The target is a bacterial DUF5655 domain-containing protein.

Target sequence: MSDSNATQTRLEIISDRTKDAHARIQQDFQSINPVVGLNRRMRNVGFPVDTITIDCLQTRRRIIILLNDETPETVQYQFAFKDKDPSSEFKTIQFNELTEQMLYDWIVSYFSSDKN

Starting antibody Fv, numbered sequentially along each chain: VH: EVQLQESGPSLVKPSQTLSLTCSVTGDSILNIFLSWIRKFPGNKLEYMGYILPFGIKVYHPSLKSRISITRDTSKNQYYLQLNSVTTEDTATYYCASEQLGVWGAGTTVTVSS VL: DIVLTQSPATLSVTPGDSVSLSCRASQSIKTGLHWYQQKSHESPRLLIKYGKIRESGIPSRFSGSGSGTDFTLSINSVETEDFGMYFCQQNYPLFATFGGGTKLEIK

The two are predicted to dock like this:
């Protein structure tokens, strides 16, 4: 229901990691131009979850990252599509495993020009 | 002003799939969070699941193996499918948006041979 | 799942009586408790959100209190239009649940 200092810190950390990955992608690839979004609207209906999306315009692919206040040591994620609703199955990793390098690798591998 | 209306069969045979539609007027479903809720005989209410921002779905754990909630943004509709129904699935089914404080009128489904 | 236990199951009163309906959560939900009214042949209607905040258009005779695990809906001087079912509902943390309901009926 409410924000905490720990939640705000996690958002700042993931945002910094995402920004750093984005900057490296922009240097290394002309054809990959990810768009990053933060959505906190689940909180308006009582779900203590923030959503980060990383979108590829060309492939219409989307990486969804969920930050849940009730499980602050972990993140959930799914490799999805912008034009389709995601499946109900999300994978879980430790918060500290989602490094800038992991985000970079996800973007490169999932947003490659390969269709299908 | 947003309105929700459920539609579908009133009678379903055991072991079949129950399929319901929630039609939405007054706003795009891209702006709406939706829940499916049912009321059993005896006045017990159960949250079945919801569809949230970006189409993220959350299902009641006891229904997870047989429920599907989907939507079609071009028709401005949400759908509920419940597989392998039994007489215990007899209930009044509602779609609702707690975000907006709006509920459909409900549709009663009886599961009987 | 968080279980919400409502008591009593049925409450028989005369118009003008003041009553309290109880809802107890199986674990702390802080202030994340909401109250609904459902009259015969109608959809549930939100009365109180976040434990104590009256929804627009709800008469001042309805009030909510409590936090954590114990919540109360109070109706000061019951009117004839108040008879029906009352449900508590929580949606903290991720999955929402309803209480079993309290039937408010005329004595």
């Amino acid at each position: 229901m409410s924000d905490s200092n720990a939640t705000q810190t996690r958002l700042e950390i993931i945002s910094d990691r995402t920004k750093d990955a984005h900057a490296r992608i922009q240097q290394d690839f002309q054809s990959i131009n990810p768009v990053v979004g933060l959505n906190r609207r689940m909180r308006n209906v009582g779900f203590p979850v923030d959503t980060i999306t990383i979108d590829c315009l060309q492939t219409r692919r989307r990486i969804i990252i969920l930050l849940n206040d009730e499980t602050p040591e972990t993140v959930q994620y799914q490799f999805a599509f912008k034009d389709k609703d995601p499946s109900s199955e999300f994978k879980t990793i430790q918060f500290n495993e989602l490094t800038e390098q992991m985000l970079y690798d996800w973007i490169v591998s999932y947003f490659s020009s390969d269709k299908n | 002003e947003v309105q929700l209306q459920e539609s579908g069969p009133s009678l379903v045979k055991p072991s079949q799939t129950l399929s319901l539609t929630c039609s939405v007027t007054g706003d795009s479903i891209l702006n709406i969070f939706l829940s499916w809720i049912r009321k059993f005989p005896g006045n017990k209410l159960e949250y079945m699941g919801y569809i949230l921002p970006f189409g993220i779905k959350v299902y009641h754990p006891s229904l997870k193996s047989r429920i599907s909630i989907t939507r079609d943004t071009s028709k401005n509709q949400y759908y509920l499918q419940l597989n392998s129904v039994t007489t215990e699935d007899t209930a009044t089914y509602y779609c609702a948006s707690e975000q907006l404080g709006v509920w459909g009128a409900g549709t009663t489904v009886t599961v009987s041979s | 799942d968080i279980v919400l236990t409502q008591s009593p199951a049925t409450l028989s009163v005369t118009p003008g009586d003041s009553v309290s309906l109880s809802c107890r959560a199986s674990q702390s939900i802080k202030t994340g408790l909401h109250w609904y009214q459902q009259k015969s042949h109608e959809s549930p209607r939100l009365l109180i959100k976040y434990g104590k905040i009256r929804e627009s258009g709800i008469p001042s005779r309805f009030s909510g209190s409590g936090s954590g695990t114990d919540f109360t809906l109070s109706i000061n001087s019951v009117e004839t239009e108040d008879f029906g079912m009352y449900f508590c509902q929580q949606n903290y943390p991720l999955f929402a649940t309803f209480g079993g309901g309290t039937k408010l009926e005329i004595k």

All structures and outcomes here came from computational prediction, and none was measured in the laboratory.

## Mutant 1

VL received serine in place of Lys52, which had no stable target contact, and asparagine in place of Pro93, which rested against the target's Glu70. Predicted affinity fell sharply, and the starting design remained the running best. The mutant could not be placed reliably on the target, so there were no contacts to explain the loss.

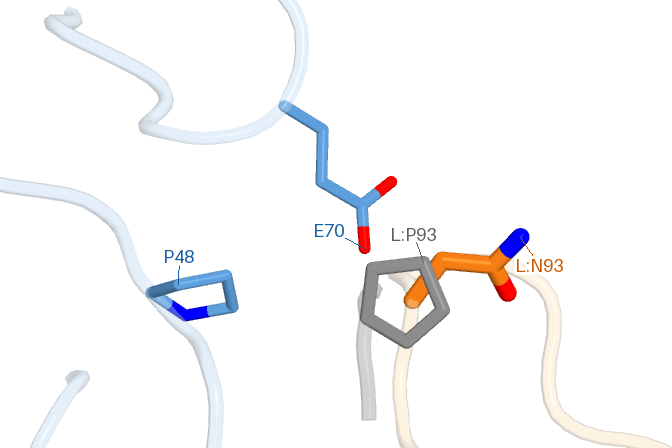
Asparagine in place of VL Pro93 near the target's Pro48 and Glu70, with the old side chain gray, the new one orange and target residues blue. Throughout, dashed lines are the polar contacts of just the one model drawn; the text goes by what most predictions agree on, which may be fewer bonds.

## Mutant 2

Histidine went in place of VH Gly55, which grazed the target's Asp85 and Pro86, and arginine in place of VL Leu94, which grazed its Phe47, Pro48 and Asn68. The pair was predicted to stabilize the complex, and this mutant became the running best.

The antibody shifted on the target. His55 hydrogen-bonded to the backbone of target Pro86 and packed against Pro86 and Ser88, while Arg94 formed a salt bridge with target Glu70. Either new polar interaction could have helped.

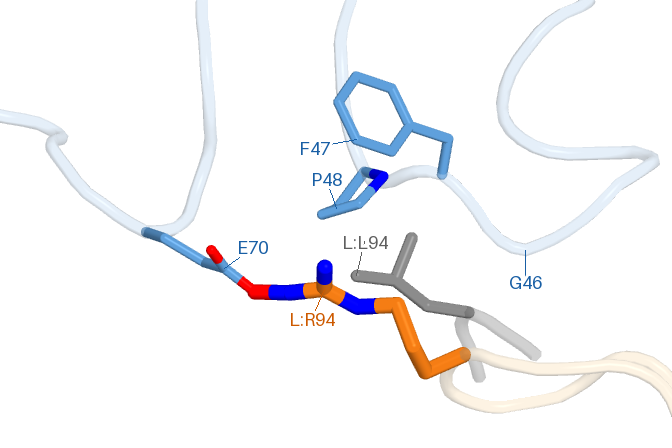
Arginine in place of VL Leu94 near the target's Phe47 and Glu70, with the old binder laid onto the new pose.

## Mutant 3

VH took histidine in place of Phe33, which lay against the target's Arg41, Met42 and Val45, and tyrosine in place of Phe54, which sat among its Met42, Thr51, Ile64, Leu66, Pro86 and Phe90. VL took threonine in place of Pro93, now only brushing target Gly46, and proline in place of Arg94, the partner of target Glu70. Predicted affinity fell, and the changes were dropped.

Tyr54 kept the same neighbors and Thr93 made only light contact. However, His33 lost target Val45 and Pro94 could not form the salt bridge, both plausible costs.

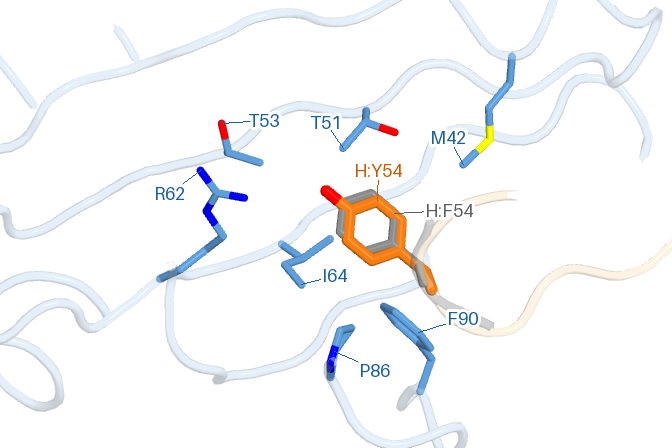
Tyrosine in place of VH Phe54 among the target's Met42, Thr51, Ile64, Pro86 and Phe90.

## Mutant 4

In the second VH binding loop, proline went in place of Leu52, which packed against the target's Met42, Val45 and Phe47, and tryptophan in place of Phe54, in the largely hydrophobic pocket around target Ile64. The changes were predicted to destabilize the complex severely, leaving mutant 2 the running best. No reliable binding arrangement emerged. Proline may have distorted the loop, or tryptophan may have fitted poorly.

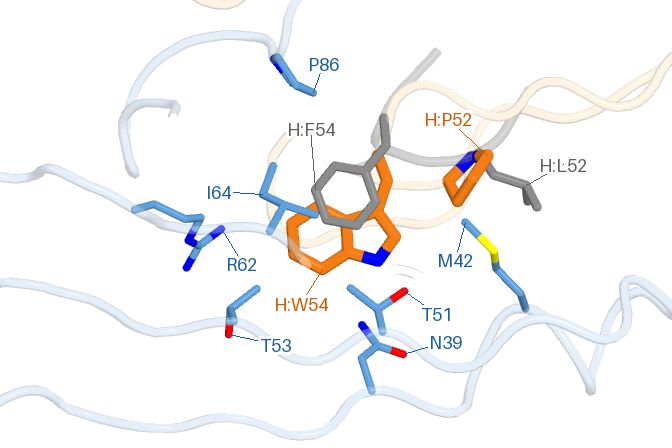
Tryptophan in place of VH Phe54 and proline in place of VH Leu52, near the target's Met42, Thr51, Ile64 and Pro86.

## Mutant 5

Tyrosine in place of the pocket residue VH Phe54 was paired with glutamate in place of VH Gln99, which only grazed the target's Arg41. Predicted affinity rose, and both changes were carried into a new running best.

Glu99 formed a salt bridge with target Arg41, which also gained a backbone hydrogen bond with VH Asn31. Tyr54 touched the same residues as phenylalanine had. The new charge pair was therefore the likelier source of the gain, although it was not tested alone.

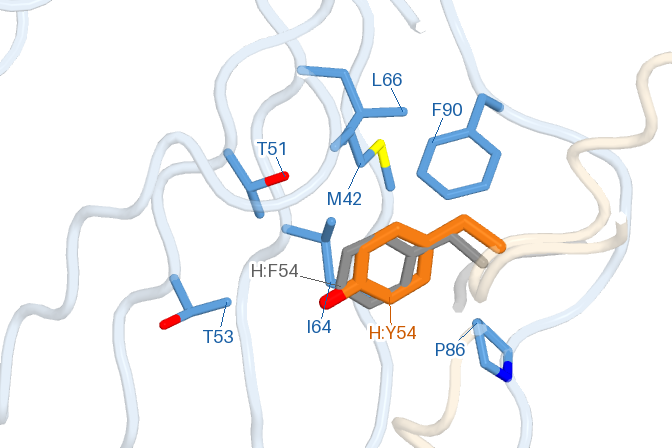
Tyrosine in place of VH Phe54 among the target's Met42, Thr51, Ile64, Leu66 and Phe90.

## Mutant 6

VH received leucine in place of Pro53, which brushed the target's Met42, and histidine in place of Val58, which packed against its Phe47. A large fall in predicted affinity followed, and neither change was kept.

Leu53 only skimmed target Asn39, Arg41 and Met42, and His58 made scant contact with Phe47. Nearby, VH Leu52 lost target Val45 and VH Tyr54 lost target Leu66. Proline restricts the backbone, so its removal may have altered how the loop presented these side chains.

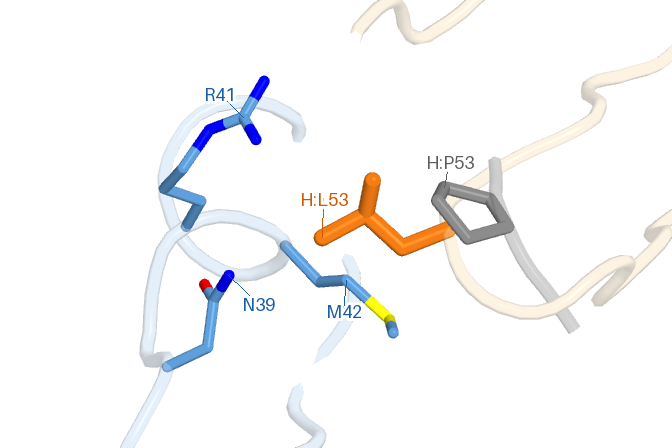
Leucine in place of VH Pro53 near the target's Asn39, Arg41 and Met42.

## Mutant 7

VH took arginine in place of Asn31, whose backbone bonded to target Arg41, methionine in place of Tyr50, which hydrogen-bonded to the backbone of target Val45, and tryptophan in place of Tyr54 in the pocket. VL took phenylalanine in place of Tyr50, which hydrogen-bonded to target Asn44. The set was predicted to destabilize the complex and was discarded.

Arg31 kept the backbone bond, and Trp54 kept the pocket contacts while adding target Thr53 and a hydrogen bond to Thr51. But Met50 and Phe50 lacked the tyrosine hydroxyls, and the two lost hydrogen bonds may have outweighed those additions.

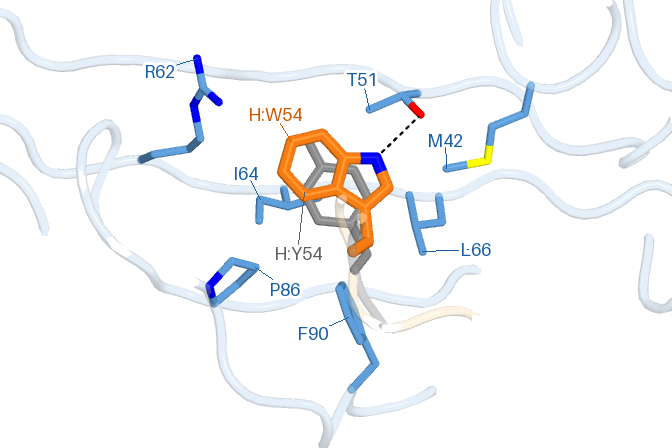
Tryptophan in place of VH Tyr54 among the target's Met42, Thr51, Ile64, Leu66 and Phe90.

## Mutant 8

Leucine in place of VH Pro53, at the edge of target Met42, was combined with aspartate in place of VL Phe95, which had no lasting target contact. Predicted affinity fell below that of mutant 5, still the running best.

Leu53 made only glancing contacts, and Asp95 no steady ones. VH Leu52 again lost target Val45, and VH Tyr54 gained target Thr53 but lost Leu66 and Phe90. New hydrogen bonds elsewhere apparently did not make up for the altered seating in the pocket.

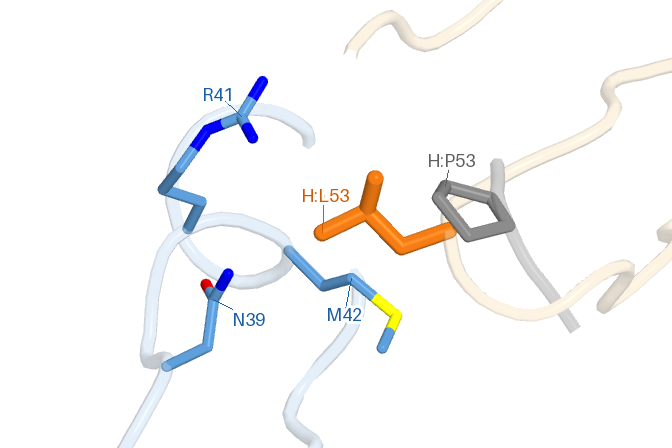
Leucine in place of VH Pro53 beside the target's Asn39, Arg41 and Met42.

## Mutant 9

Here leucine in place of VH Pro53, beside target Met42, came with alanine in place of VL Gly51, which made no stable target contact. This pair was predicted to destabilize the complex and was set aside.

Ala51 stayed clear of the target, and Leu53 merely brushed it. VH Leu52 and Tyr54 once more lost target Val45 and Leu66, respectively. The same pattern with three different partner changes suggested that Pro53 mattered for loop shape more than for direct contact.

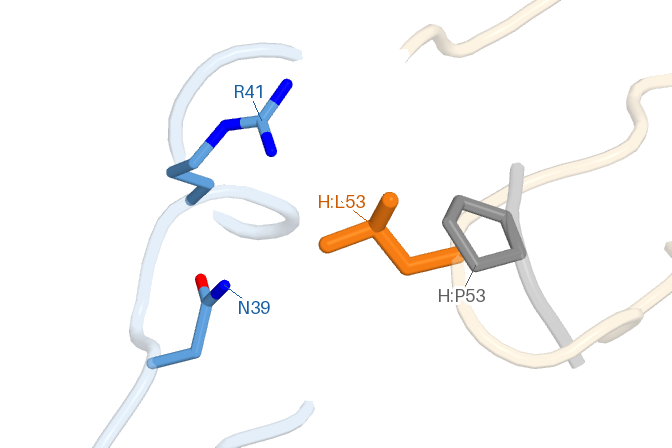
Leucine in place of VH Pro53 near the target's Asn39 and Arg41.

## Mutant 10

VH received glycine in place of His55, which bonded to the backbone of target Pro86 and packed against Ser87 and Ser88, and leucine in place of Glu98, which had no steady contact. Predicted affinity fell, so the running best was unchanged.

Gly55 only grazed target Asp85 and Pro86, and Leu98 found no partner. The antibody shifted, and VH Leu30 lost target Asp83 and Asp85. A looser hold on this target loop may have contributed.

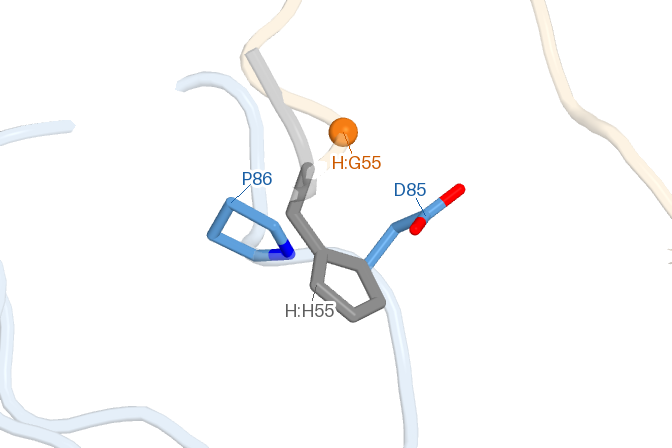
Glycine in place of VH His55 near the target's Asp85 and Pro86, with the old binder laid onto the new pose.

## Mutant 11

Tryptophan went in place of VH Phe33, which lay against the target's Arg41, Met42 and Val45, and lysine in place of VH Tyr50, which bonded to the backbone of that valine. The changes were predicted to destabilize the complex greatly and were not retained.

Both new residues kept the old contacts, so contacts did little to explain the result. Crowding by the larger ring, or the cost of burying lysine's charge, could have been responsible.

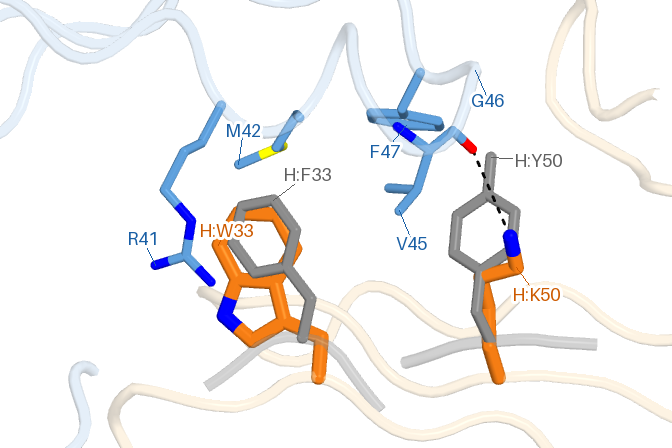
Tryptophan in place of VH Phe33 and lysine in place of VH Tyr50, near the target's Arg41, Met42, Val45 and Phe47.

## Mutant 12

Glycine in place of VH His55, which contacted target Pro86 through Ser88, was paired with alanine in place of VL Gly51, which had no stable contact. Predicted affinity was essentially unchanged, and mutant 5 stayed the running best.

The hydrogen bond to target Pro86 disappeared, and Ala51 added no contact. As the antibody shifted, however, VH Pro53 packed against target Met42 and VH Tyr54 reached Asn39 and Thr53. Similar gains had not rescued mutant 10, so the difference was unexplained, but His55 appeared dispensable in this setting.

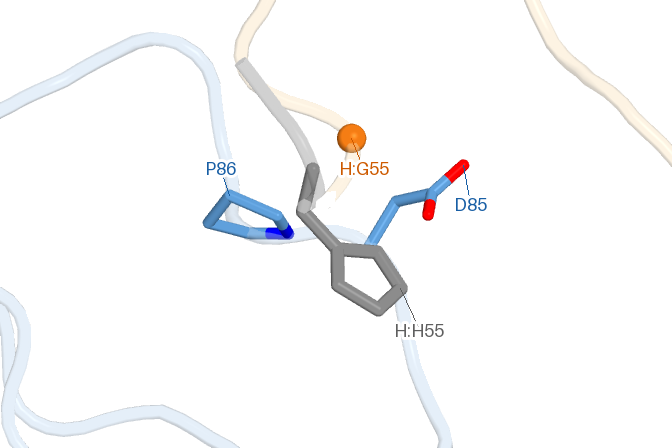
Glycine in place of VH His55 beside the target's Asp85 and Pro86, with the old binder laid onto the new pose.

## Mutant 13

VH took histidine in place of Val58, which packed against target Phe47, and leucine in place of Glu98. VL took glutamine in place of Gly32 and threonine in place of Pro93. These last three old residues had no steady target contact. Together the changes were predicted to stabilize the complex, and all four entered the running best.

His58 packed against target Phe47, while Leu98 brushed Val45, Gln32 brushed Arg43 and Asn44, and Thr93 brushed Val45 and Gly46. VL Asn91 gained a backbone-to-backbone hydrogen bond with target Gly46. A closer fit around this helix end may have helped, but no single change could be credited.

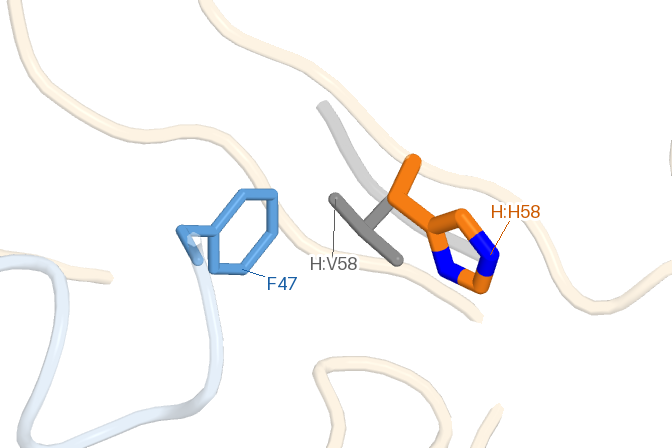
Histidine in place of VH Val58 beside the target's Phe47.

## Mutant 14

VH received phenylalanine in place of Leu52, which packed against the target's Met42 and Phe47, and glutamate in place of Leu98, which brushed its Val45. Predicted affinity fell, leaving mutant 13 the running best.

Glu98 still brushed target Val45, and Phe52 now packed against it. However, VH Tyr50 lost that valine, and VH Tyr54 lost target Met42 and Leu66. The larger ring may have gained its contact by displacing its neighbors.

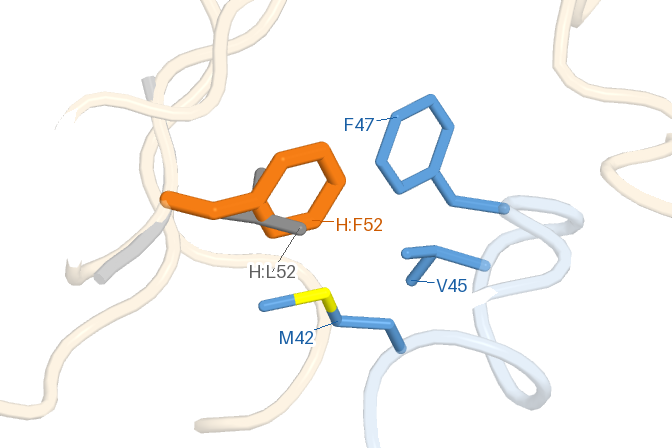
Phenylalanine in place of VH Leu52 near the target's Met42, Val45 and Phe47.

## Mutant 15

Glycine went in place of VH His55, the contact to target Pro86 through Ser88, and proline in place of VL Arg94. That arginine had formed a backbone hydrogen bond with target Gly46, packed against Phe47 and paired with Glu70. Predicted affinity fell steeply, and both changes were rejected.

Pro94 packed against target Gly46 and Phe47 but, having neither a charge nor a backbone NH, made neither polar interaction. Gly55 lost its hydrogen bond, and VH Tyr54 moved off target Met42 and Ile64. Since Gly55 had been tolerated in mutant 12, losing Arg94 was probably the greater cost.

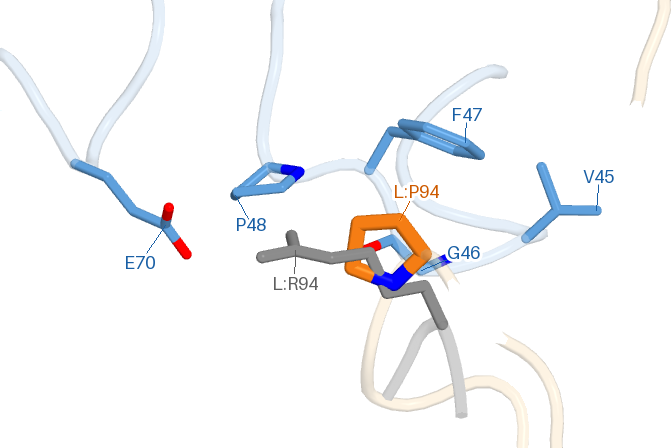
Proline in place of VL Arg94 near the target's Gly46, Phe47 and Glu70.

## Mutant 16

VH took lysine in place of Leu30, which packed against the target's Asp83 and Asp85, and glutamine in place of Glu99, the partner of its Arg41. VL took aspartate in place of Gln32, which brushed target Arg43 and Asn44, and leucine in place of Thr93, which brushed Val45 and Gly46. The set was predicted to destabilize the complex markedly and was dropped.

Lys30 hydrogen-bonded to the backbone of target Asp83 but formed no salt bridge. Asp32 lost contact, Leu93 touched only lightly, and neutral Gln99 gave up the salt bridge to target Arg41. That loss was a likely contributor, consistent with mutant 5.

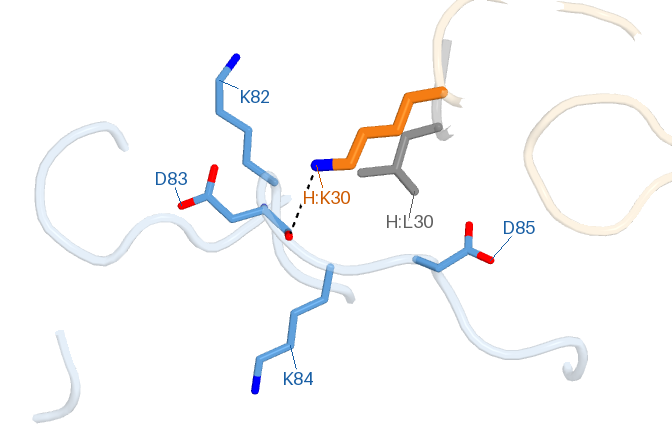
Lysine in place of VH Leu30 near the target's Lys82, Asp83, Lys84 and Asp85.

## The overall best

Mutant 13 was the best design, with a confidently modelled interface and a predicted affinity far above that of the start. It had acquired Tyr54, His55, His58, Leu98 and Glu99 in VH, and Gln32, Thr93 and Arg94 in VL.

Final sequence: VH: EVQLQESGPSLVKPSQTLSLTCSVTGDSILNIFLSWIRKFPGNKLEYMGYILPYHIKHYHPSLKSRISITRDTSKNQYYLQLNSVTTEDTATYYCASLELGVWGAGTTVTVSS VL: DIVLTQSPATLSVTPGDSVSLSCRASQSIKTQLHWYQQKSHESPRLLIKYGKIRESGIPSRFSGSGSGTDFTLSINSVETEDFGMYFCQQNYTRFATFGGGTKLEIK

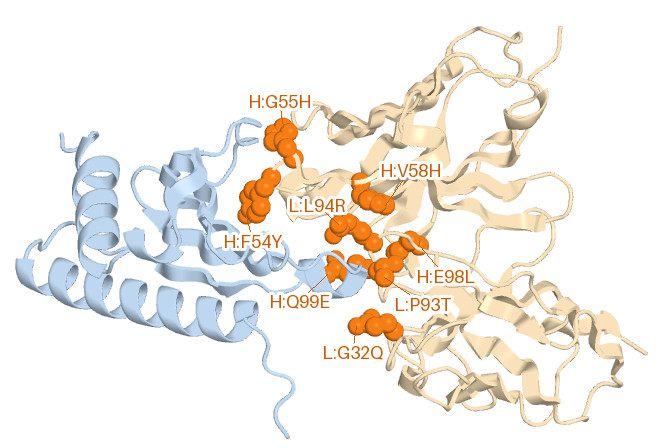
The whole final complex, with the target pale blue, the binder pale orange and side chains that differ from the start as orange spheres.

## What the target wants

The predictions favored a hydrophobic center with matched charges around it. An aromatic ring at VH position 54, tyrosine or phenylalanine, filled the pocket formed by the target's Met42, Thr51, Ile64, Leu66, Pro86 and Phe90. VH Phe33, Tyr50, Leu52, Ile56 and His58 covered the adjoining target surface of Met42, Val45 and Phe47.

Around this center, the favored designs set an acid, VH Glu99, against target Arg41, and bases, VL Arg94 and the framework residue VH Arg71, against target Glu70 and Asp85. The backbones of VL Asn91 and Arg94 bonded to target Gly46. VH Leu30 and His55 held the target loop from Asp83 to Ser88, though His55 was not always needed.

The predictions argued against giving up the salt bridges to target Arg41 and Glu70, and against leucine in place of VH Pro53. Larger rings at VH positions 33, 52 and 54, proline at VH position 52, and replacement of either Tyr50 also appeared only in mutants with lower predicted affinity. Because every change came with others, these preferences remained inferences.